Reading a nanobody's interface with CutA

An asparagine in a loop, just ahead of a helix, marks this site on CutA, a bacterial divalent-cation tolerance protein. Every structure and outcome here comes from computation, and none has been measured.

The target: MVTCGNSAEAEAIANELLAERLVACVNIAGRIRSLFHWQGAVARESESLLLMKTRRDRFEQLSKRVKELHSYEVPEIIAMPVIVGNPDYLDWIEGSTAPQQQGESELT

The starting nanobody, numbered sequentially rather than by an antibody scheme: QVQLQESGGGLVQPGGSLRLSCAASGSVASMDVLGWYRQPPGKQREWVATILKKGTLVYADSVKGRFAISRDNAKNTVYLQMNDLKPEDTAVYYCNALINREDSWGQGTQVTVSS

A model of the two together, with the target as the first chain:
Amino acid sequence: MVTCGNSAEAEAIANELLAERLVACVNIAGRIRSLFHWQGAVARESESLLLMKTRRDRFEQLSKRVKELHSYEVPEIIAMPVIVGNPDYLDWIEGSTAPQQQGESELT
Amino acid sequence: QVQLQESGGGLVQPGGSLRLSCAASGSVASMDVLGWYRQPPGKQREWVATILKKGTLVYADSVKGRFAISRDNAKNTVYLQMNDLKPEDTAVYYCNALINREDSWGQGTQVTVSS
């Protein structure tokens, strides 16, 4: 999960991550209300939420890439494990994130 | 307090070019994450291009190689250069930006590509 300040940021980050095959899918939930502690008060913002589906072994690369692209200095980047799912969908996630970069990381 | 206004739309023949502008007015302290969207007739609004805060340019596949997004920080303005226009590019074009850390939208400018 990642939050963005506007739709343009959400779209750009999603498209870059998809193009790099770091994620299989991104759901963009627009115009969420974010309430959080900030400078001794509760701040209220309108944001976009990215719900991304990927493999666990992509999280470090994904997180690094989101930090490079994101406008926030400390962006919200958190993950939750899929405990169980439709096997065909989970296989599709694996195939859609089968990386050109995985071969690169194995090169010696 | 801050307003975005698009301009530069119009009627153009296929293969032609237009340059859209989107200017911010009011008390602009920061203007980050600049984007263009479009709404074709009878369809939902779709994303076109973004300049991320750190300078990365990202385009929708349908416009790559034909459109170029840019900015002029001195004028608080974002541009969309549209080349090799096609009838499918006919839409109302909207700009979107984080201005003073707030999400802001323009009112739109009509682009019509017709022979």

The asparagine is target N6, met at the start by binder V33 in CDR1 and N96, L98 and D103 in CDR3. Binder Y37, W47, T50, L52 and V58 cover the adjoining helix, from target S7 to E16. Each mutant is made from the running best and compared with it. Substitutions are always in the nanobody.

Take T50Y, K53S and V58Y. T50 hydrogen-bonds to the backbone of target A8 and touches A12, K53 rests on target S71, and V58 covers target A12 and E16. Does the mutant gain or lose predicted affinity? It loses a great deal, and no reliable pose emerges. Tyrosines may be too bulky where small side chains lie against the helix, though the lost lysine could also matter.

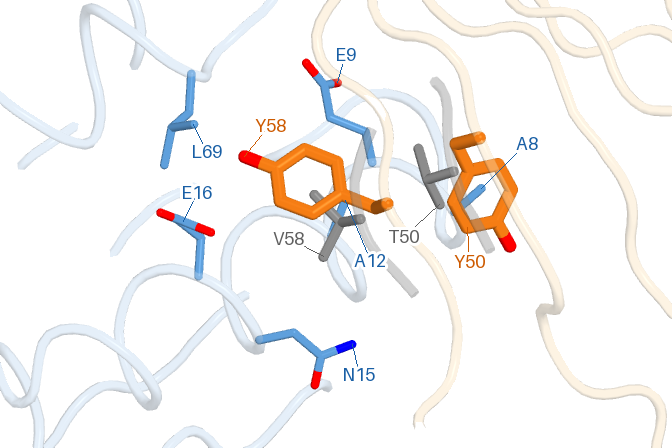
T50Y and V58Y near target A8, A12 and E16, with old side chains gray, new ones orange and target residues blue. Dashes in these pictures mark polar contacts in a single prediction; the text follows the consensus of the predictions, so the two can differ.

Consider S30P, K54N and L98M. S30 has no steady contact, K54 hydrogen-bonds to the backbone of target K67, and L98 lies on target G5 and N6. Do these damage binding? No, predicted binding improves, and this becomes the running best. N54 bonds to the backbone of target E68, M98 keeps the leucine's partners, and P30 stays clear. Binder D103 gains a hydrogen bond to target N6 as V33 loses its own. Proline may stiffen CDR1 and methionine may fit the target loop more easily, but their effects cannot be separated.

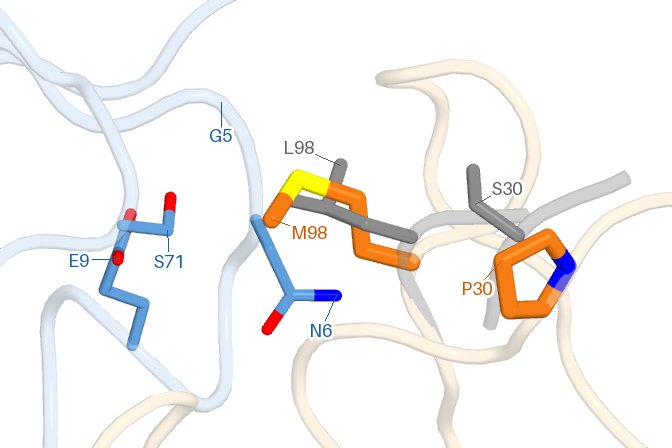
L98M and S30P with target G5, N6, E9 and S71.

With V33 touching target E9, A97 grazing target N6 and R101 lying on target Y72, are V33I, A97S and R101F predicted to help, hurt or be neutral? They are neutral, and are not kept. I33 also reaches target S71, S97 still grazes N6, and F101 leaves Y72 and only brushes target E45. Binder N96 and W105 pick up contacts at the start of the helix, so gains may offset losses.

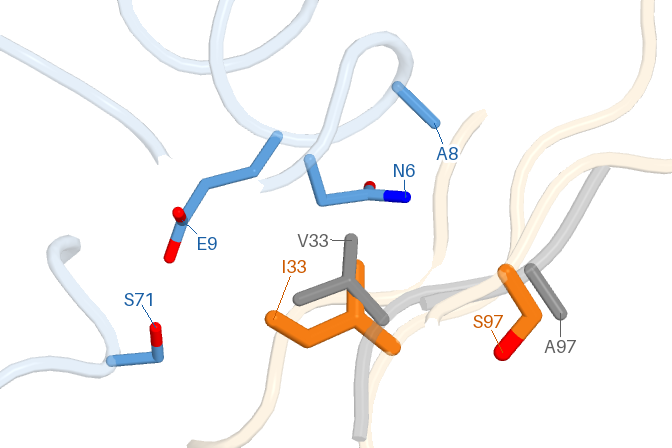
V33I and A97S beside target N6, A8, E9 and S71.

V33H, K53L and T56V replace residues that touch target E9, touch S71, and skim E16 and L69, respectively. Does predicted affinity rise or fall? It falls sharply, with no dependable pose. Histidine may crowd the helix, while leucine and valine remove polar groups near an acidic surface.

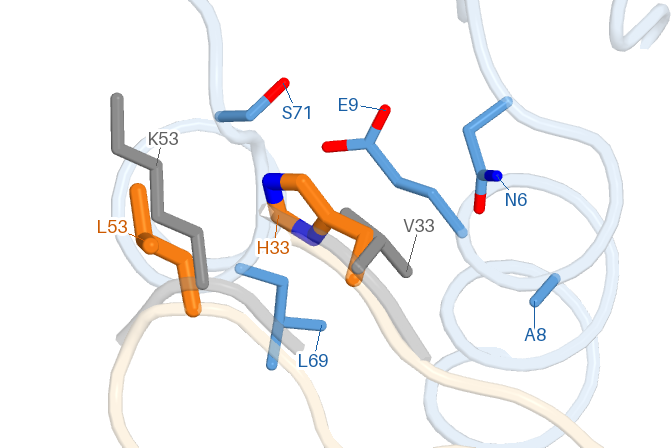
V33H and K53L near target E9, L69 and S71.

Binder L52 sits among target E9, A12 and L69, K53 meets target S71, and D103 hydrogen-bonds to target N6. Do L52H, K53S and D103L harm predicted binding? They do, severely, and the mutant cannot be placed with confidence. A polar ring enters a largely hydrophobic patch, and leucine cannot make the aspartate's hydrogen bond; either could contribute.

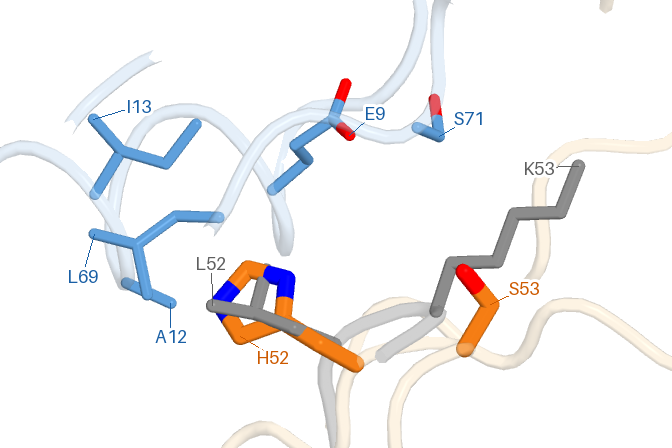
L52H and K53S overlaid on the earlier pose, near target A12, L69 and S71.

Now rate V33E, V58K and D103T, where V33 touches target E9, V58 covers target A12, N15 and E16, and D103 bonds to target N6. Helpful, harmful or neutral? They are predicted to be very harmful, leaving no trustworthy pose. E33 would put an acid beside target E9, and the nearby E16 may not repay the cost of placing lysine over A12.

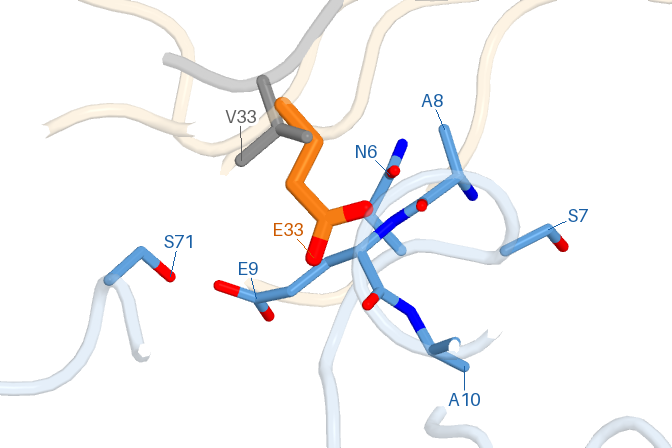
V33E overlaid on the earlier pose, beside target N6, A8 and E9.

In N54K, I99Y and D103E, the old N54 bonds to the backbone of target E68, I99 has no steady partner, and D103 bonds to target N6. Is affinity gained or lost? Neither: the prediction is about the same, and the running best stays. K54 returns to the backbone of target K67 and Y99 stays clear. E103 still touches target N6, hydrogen-bonds to S7 and forms a salt bridge with R31, suggesting that a longer acid can serve here.

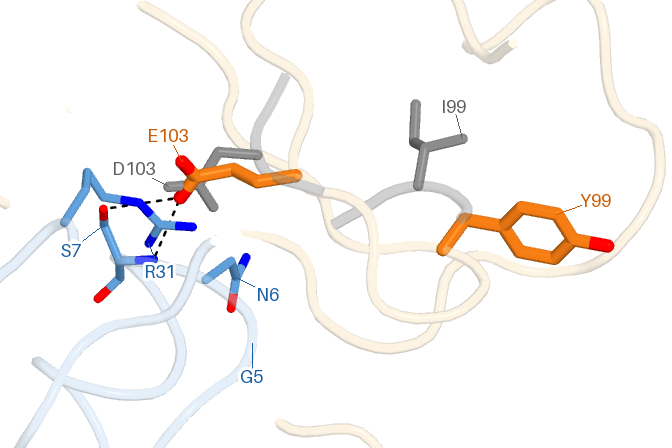
D103E and I99Y with target N6, S7 and R31.

V28N, A29G and I99L all change residues with no steady target contact. Does binding suffer? It does not; it is predicted to improve, and these join S30P, K54N and L98M in the running best. The new residues make no steady contact either, but binder R101 now also touches target E45. Asparagine and glycine suit turns, so a change in loop shape is plausible, though the contacts do not establish the cause.

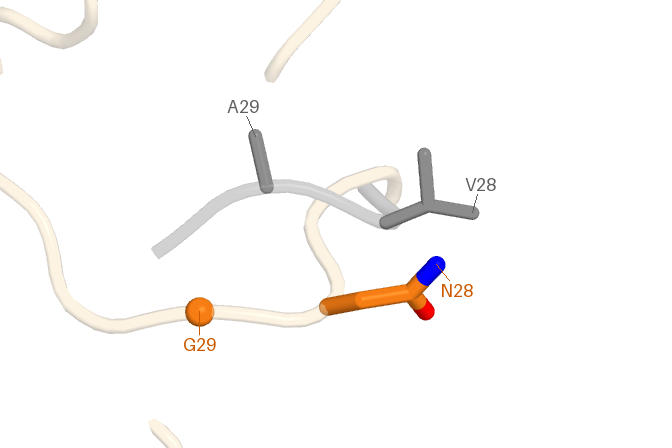
V28N and A29G, with the old binder overlaid on the new pose and no target residue near enough to draw.

Binder L52 now touches target E9, A12, I13 and L69, M98 lies on target G5 and N6, and R101 spans target E45 and Y72. Do L52F, M98R and R101K help, hurt or do neither? They hurt predicted binding. F52 keeps the same partners. R98 forms a salt bridge with target E45 and bonds to the G5 and S46 backbones, but leaves N6. K101 loses target Y72, and binder Y37 loses its bond to the backbone of target A8. The new polar contacts apparently fail to compensate for the disturbed fit.

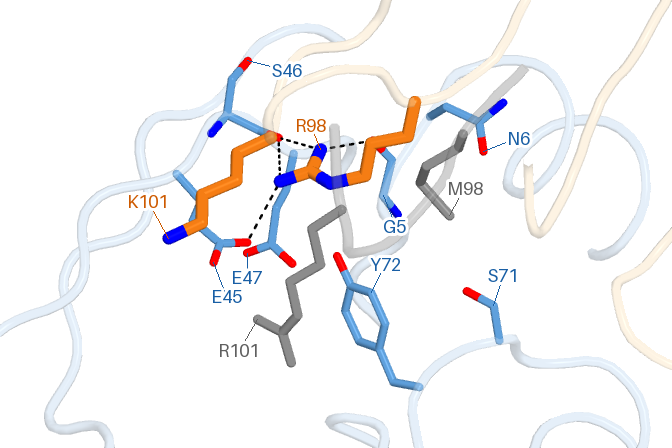
M98R and R101K among target G5, N6, E45, S46 and Y72.

What about L52I, V58I and D103N, with L52 on target E9, A12, I13 and L69, V58 on target A12 and E16, and D103 bonded to target N6? Is predicted affinity higher or lower? It is far lower, and no convincing pose is found. These substitutions look conservative, but they move a branch point, add a carbon against the helix and remove a charge. Shape, charge or both may be tightly constrained.

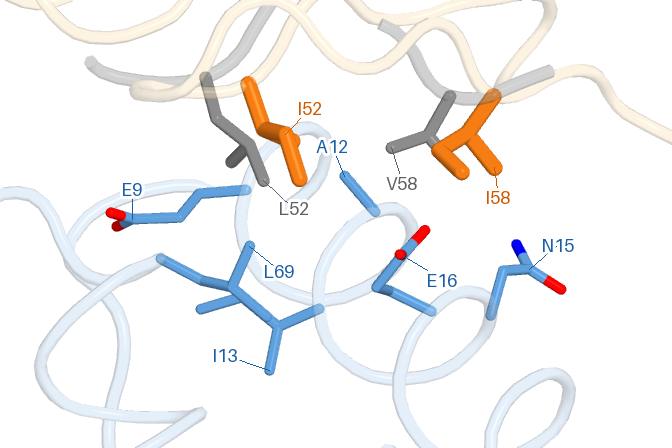
L52I and V58I against target A12, I13, E16 and L69.

Try D32E, V33G and L52I. D32 skims target S71, V33 covers target A8 and E9, and L52 contacts target E9, A12, I13 and L69. Is predicted binding damaged? Yes, badly. E32 settles on target S71, G33 offers only a backbone hydrogen bond to target N6, and I52 loses target E9 and I13. Binder T56 also leaves target L69, and R101 leaves E45. Thinner packing over the helix is a likely cause.

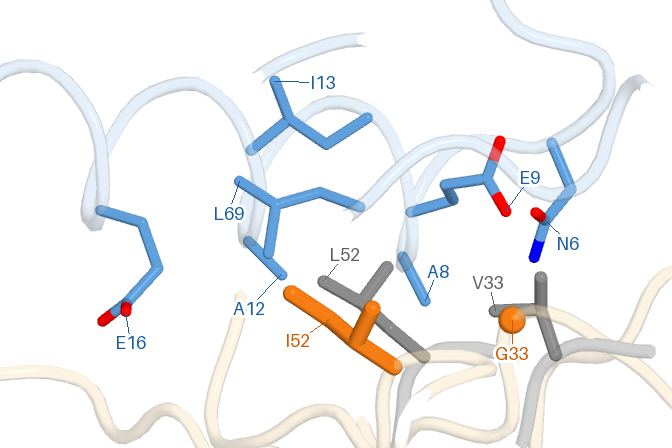
L52I and V33G with target N6, A8, E9, A12, I13 and L69.

V33Y, L52I and R101T alter the valine on target A8 and E9, the leucine between the helix and target L69, and the arginine on target E45 and Y72. Are they a help, a hindrance or neutral? The prediction makes them a major hindrance, with no secure pose. Tyrosine may overfill the valine's space, isoleucine may again fit poorly, and threonine lacks arginine's reach.

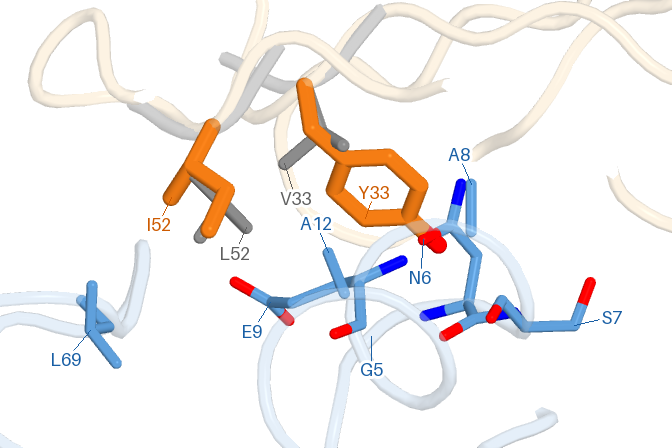
V33Y and L52I overlaid on the earlier pose, near target A8, E9, A12 and L69.

Binder V33 covers target A8 and E9, K53 touches target S71 and bonds to its backbone, and M98 lies on target G5 and N6. Do V33I, K53G and M98Q gain or lose affinity? They are predicted to lose heavily. I33 touches target N6, E9 and S71, Q98 keeps the methionine's partners, and G53 has no steady contact. Binder L52 loses target I13, and R101 loses Y72. Since V33I appeared in a neutral mutant, suspicion falls more on the missing lysine or the more polar glutamine.

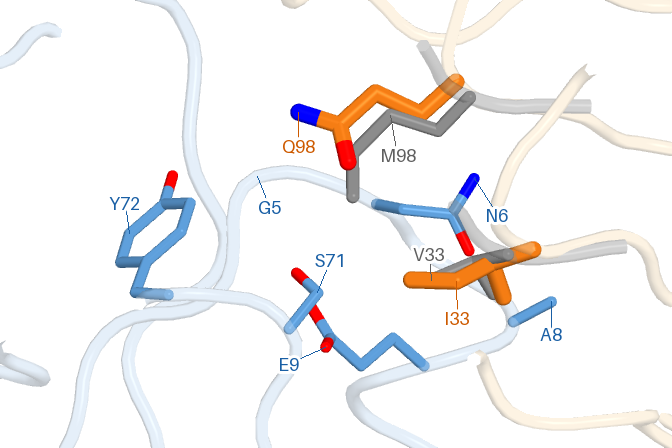
V33I and M98Q beside target G5, N6, E9 and S71.

Assess V33I, R101L and D103H, which replace contacts with target A8 and E9, with E45 and Y72, and with N6, respectively. Do they weaken predicted binding? They do, greatly, and the pose is uncertain. CDR3 gives up both a positive and a negative charge, probably spoiling its match to this polar edge of the site.

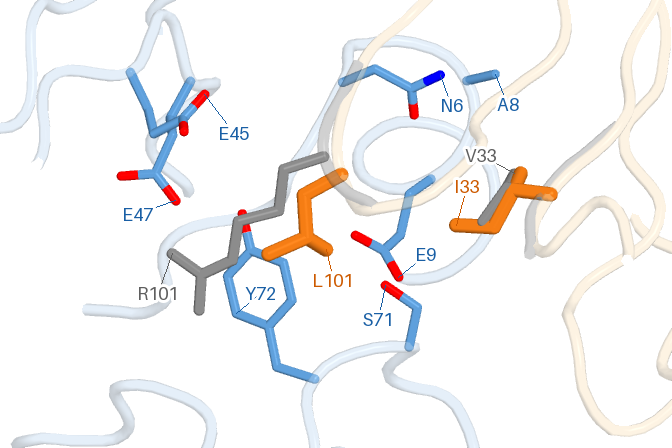
R101L and V33I overlaid on the earlier pose, near target E9, E45 and Y72.

With V33 on target A8 and E9, K53 bonded to target S71 and R101 across target E45 and Y72, are V33M, K53N and R101P favorable, unfavorable or neutral? They are predicted to be strongly unfavorable, without a reliable pose. Methionine may crowd the helix, asparagine may fall short of S71, and proline could reshape CDR3.

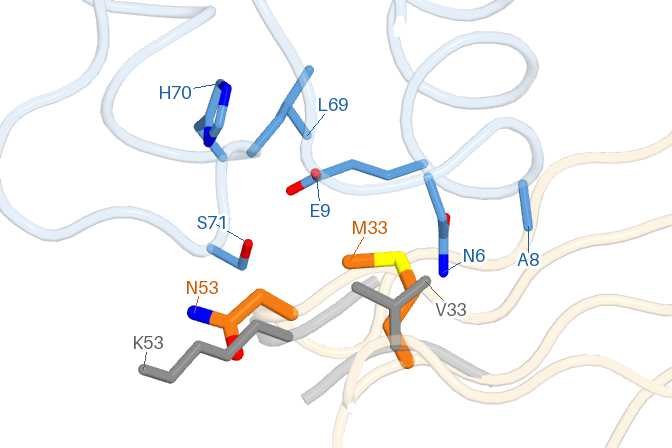
V33M and K53N near target A8, E9 and S71.

In N54M, V58Y and R101F, the original residues bond to the backbone of target E68, cover A12 and E16, and touch E45 and Y72. Which way does predicted affinity move? Steeply down, and the mutant has no well-defined pose. R101F was tolerated in an earlier combination, so bulk at 58 or the loss of a hydrogen-bonding side chain at 54 seems more likely responsible.

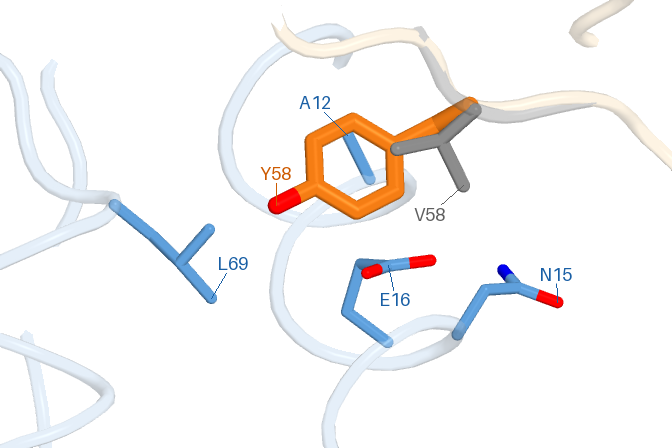
V58Y overlaid on the earlier pose, against target A12, N15 and E16.

N54K, M98L and L99I restore starting residues. N54 bonds to the backbone of target E68, M98 lies on target G5 and N6, and L99 has no steady contact. Is binding impaired? It is, according to the prediction. K54 shifts to the backbone of target K67, L98 touches the same pair, and I99 stays clear. At least one of the replaced residues evidently contributes, but such similar contacts do not reveal which.

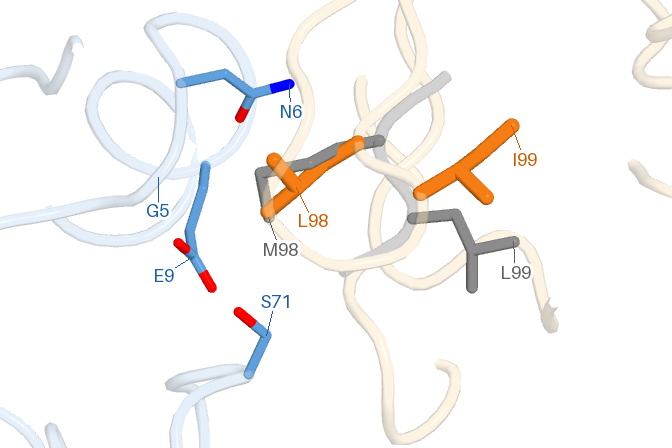
M98L and L99I with target G5, N6, E9 and S71.

Rate L52A, K53R and D103S, given that L52 covers target E9, A12, I13 and L69, K53 bonds to target S71, and D103 bonds to target N6. Do they help, hurt or change nothing? They are predicted to hurt greatly, and no credible pose appears. Alanine probably leaves a gap and serine removes the acid. Arginine keeps the lysine's charge, but its own effect is hidden by the other changes.

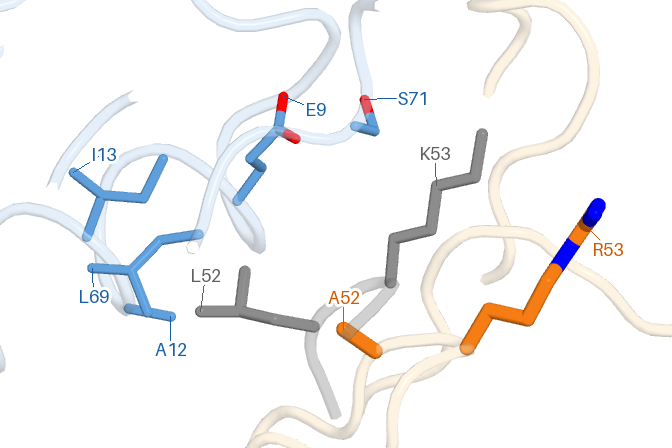
L52A and K53R overlaid on the earlier pose, near target A12, I13, L69 and S71.

The best design overall carries V28N, A29G, S30P, K54N, L98M and I99L. It is predicted to bind far better than the start, with a moderately confident interface.

Its sequence: QVQLQESGGGLVQPGGSLRLSCAASGSNGPMDVLGWYRQPPGKQREWVATILKNGTLVYADSVKGRFAISRDNAKNTVYLQMNDLKPEDTAVYYCNAMLNREDSWGQGTQVTVSS

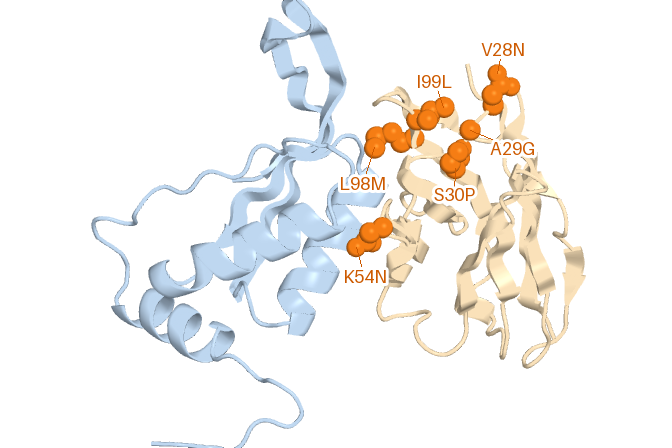
The final complex, with the target pale blue, the binder pale orange and side chains that differ from the start as orange spheres.

So what does CutA want? Substitutions always come in groups here, so preferences at single positions are inferences. Over the helix around target A8 and A12, the predictions favor compact side chains: valine at binder 33 and 58, threonine at 50, and leucine at 52, which also reaches target I13 and L69. Framework Y37, hydrogen-bonding to target S7 and A8, and W47, lying on E11, A12 and N15, complete this face but are never varied.

Around the helix, the predictions favor lysine at binder 53 for target S71, asparagine at 54 for the E68 backbone, methionine at 98 over G5 and N6, and arginine at 101 across E45 and Y72. Target N6 takes hydrogen bonds from binder N96 and D103, and only mutants keeping an acid at 103 hold their ground. The predictions argue against rings or charges at 33 and 58, and against replacing L52 or K53, even with close relatives. They leave more freedom at 28 to 30 and at 99, loop positions that make no steady contact with the target.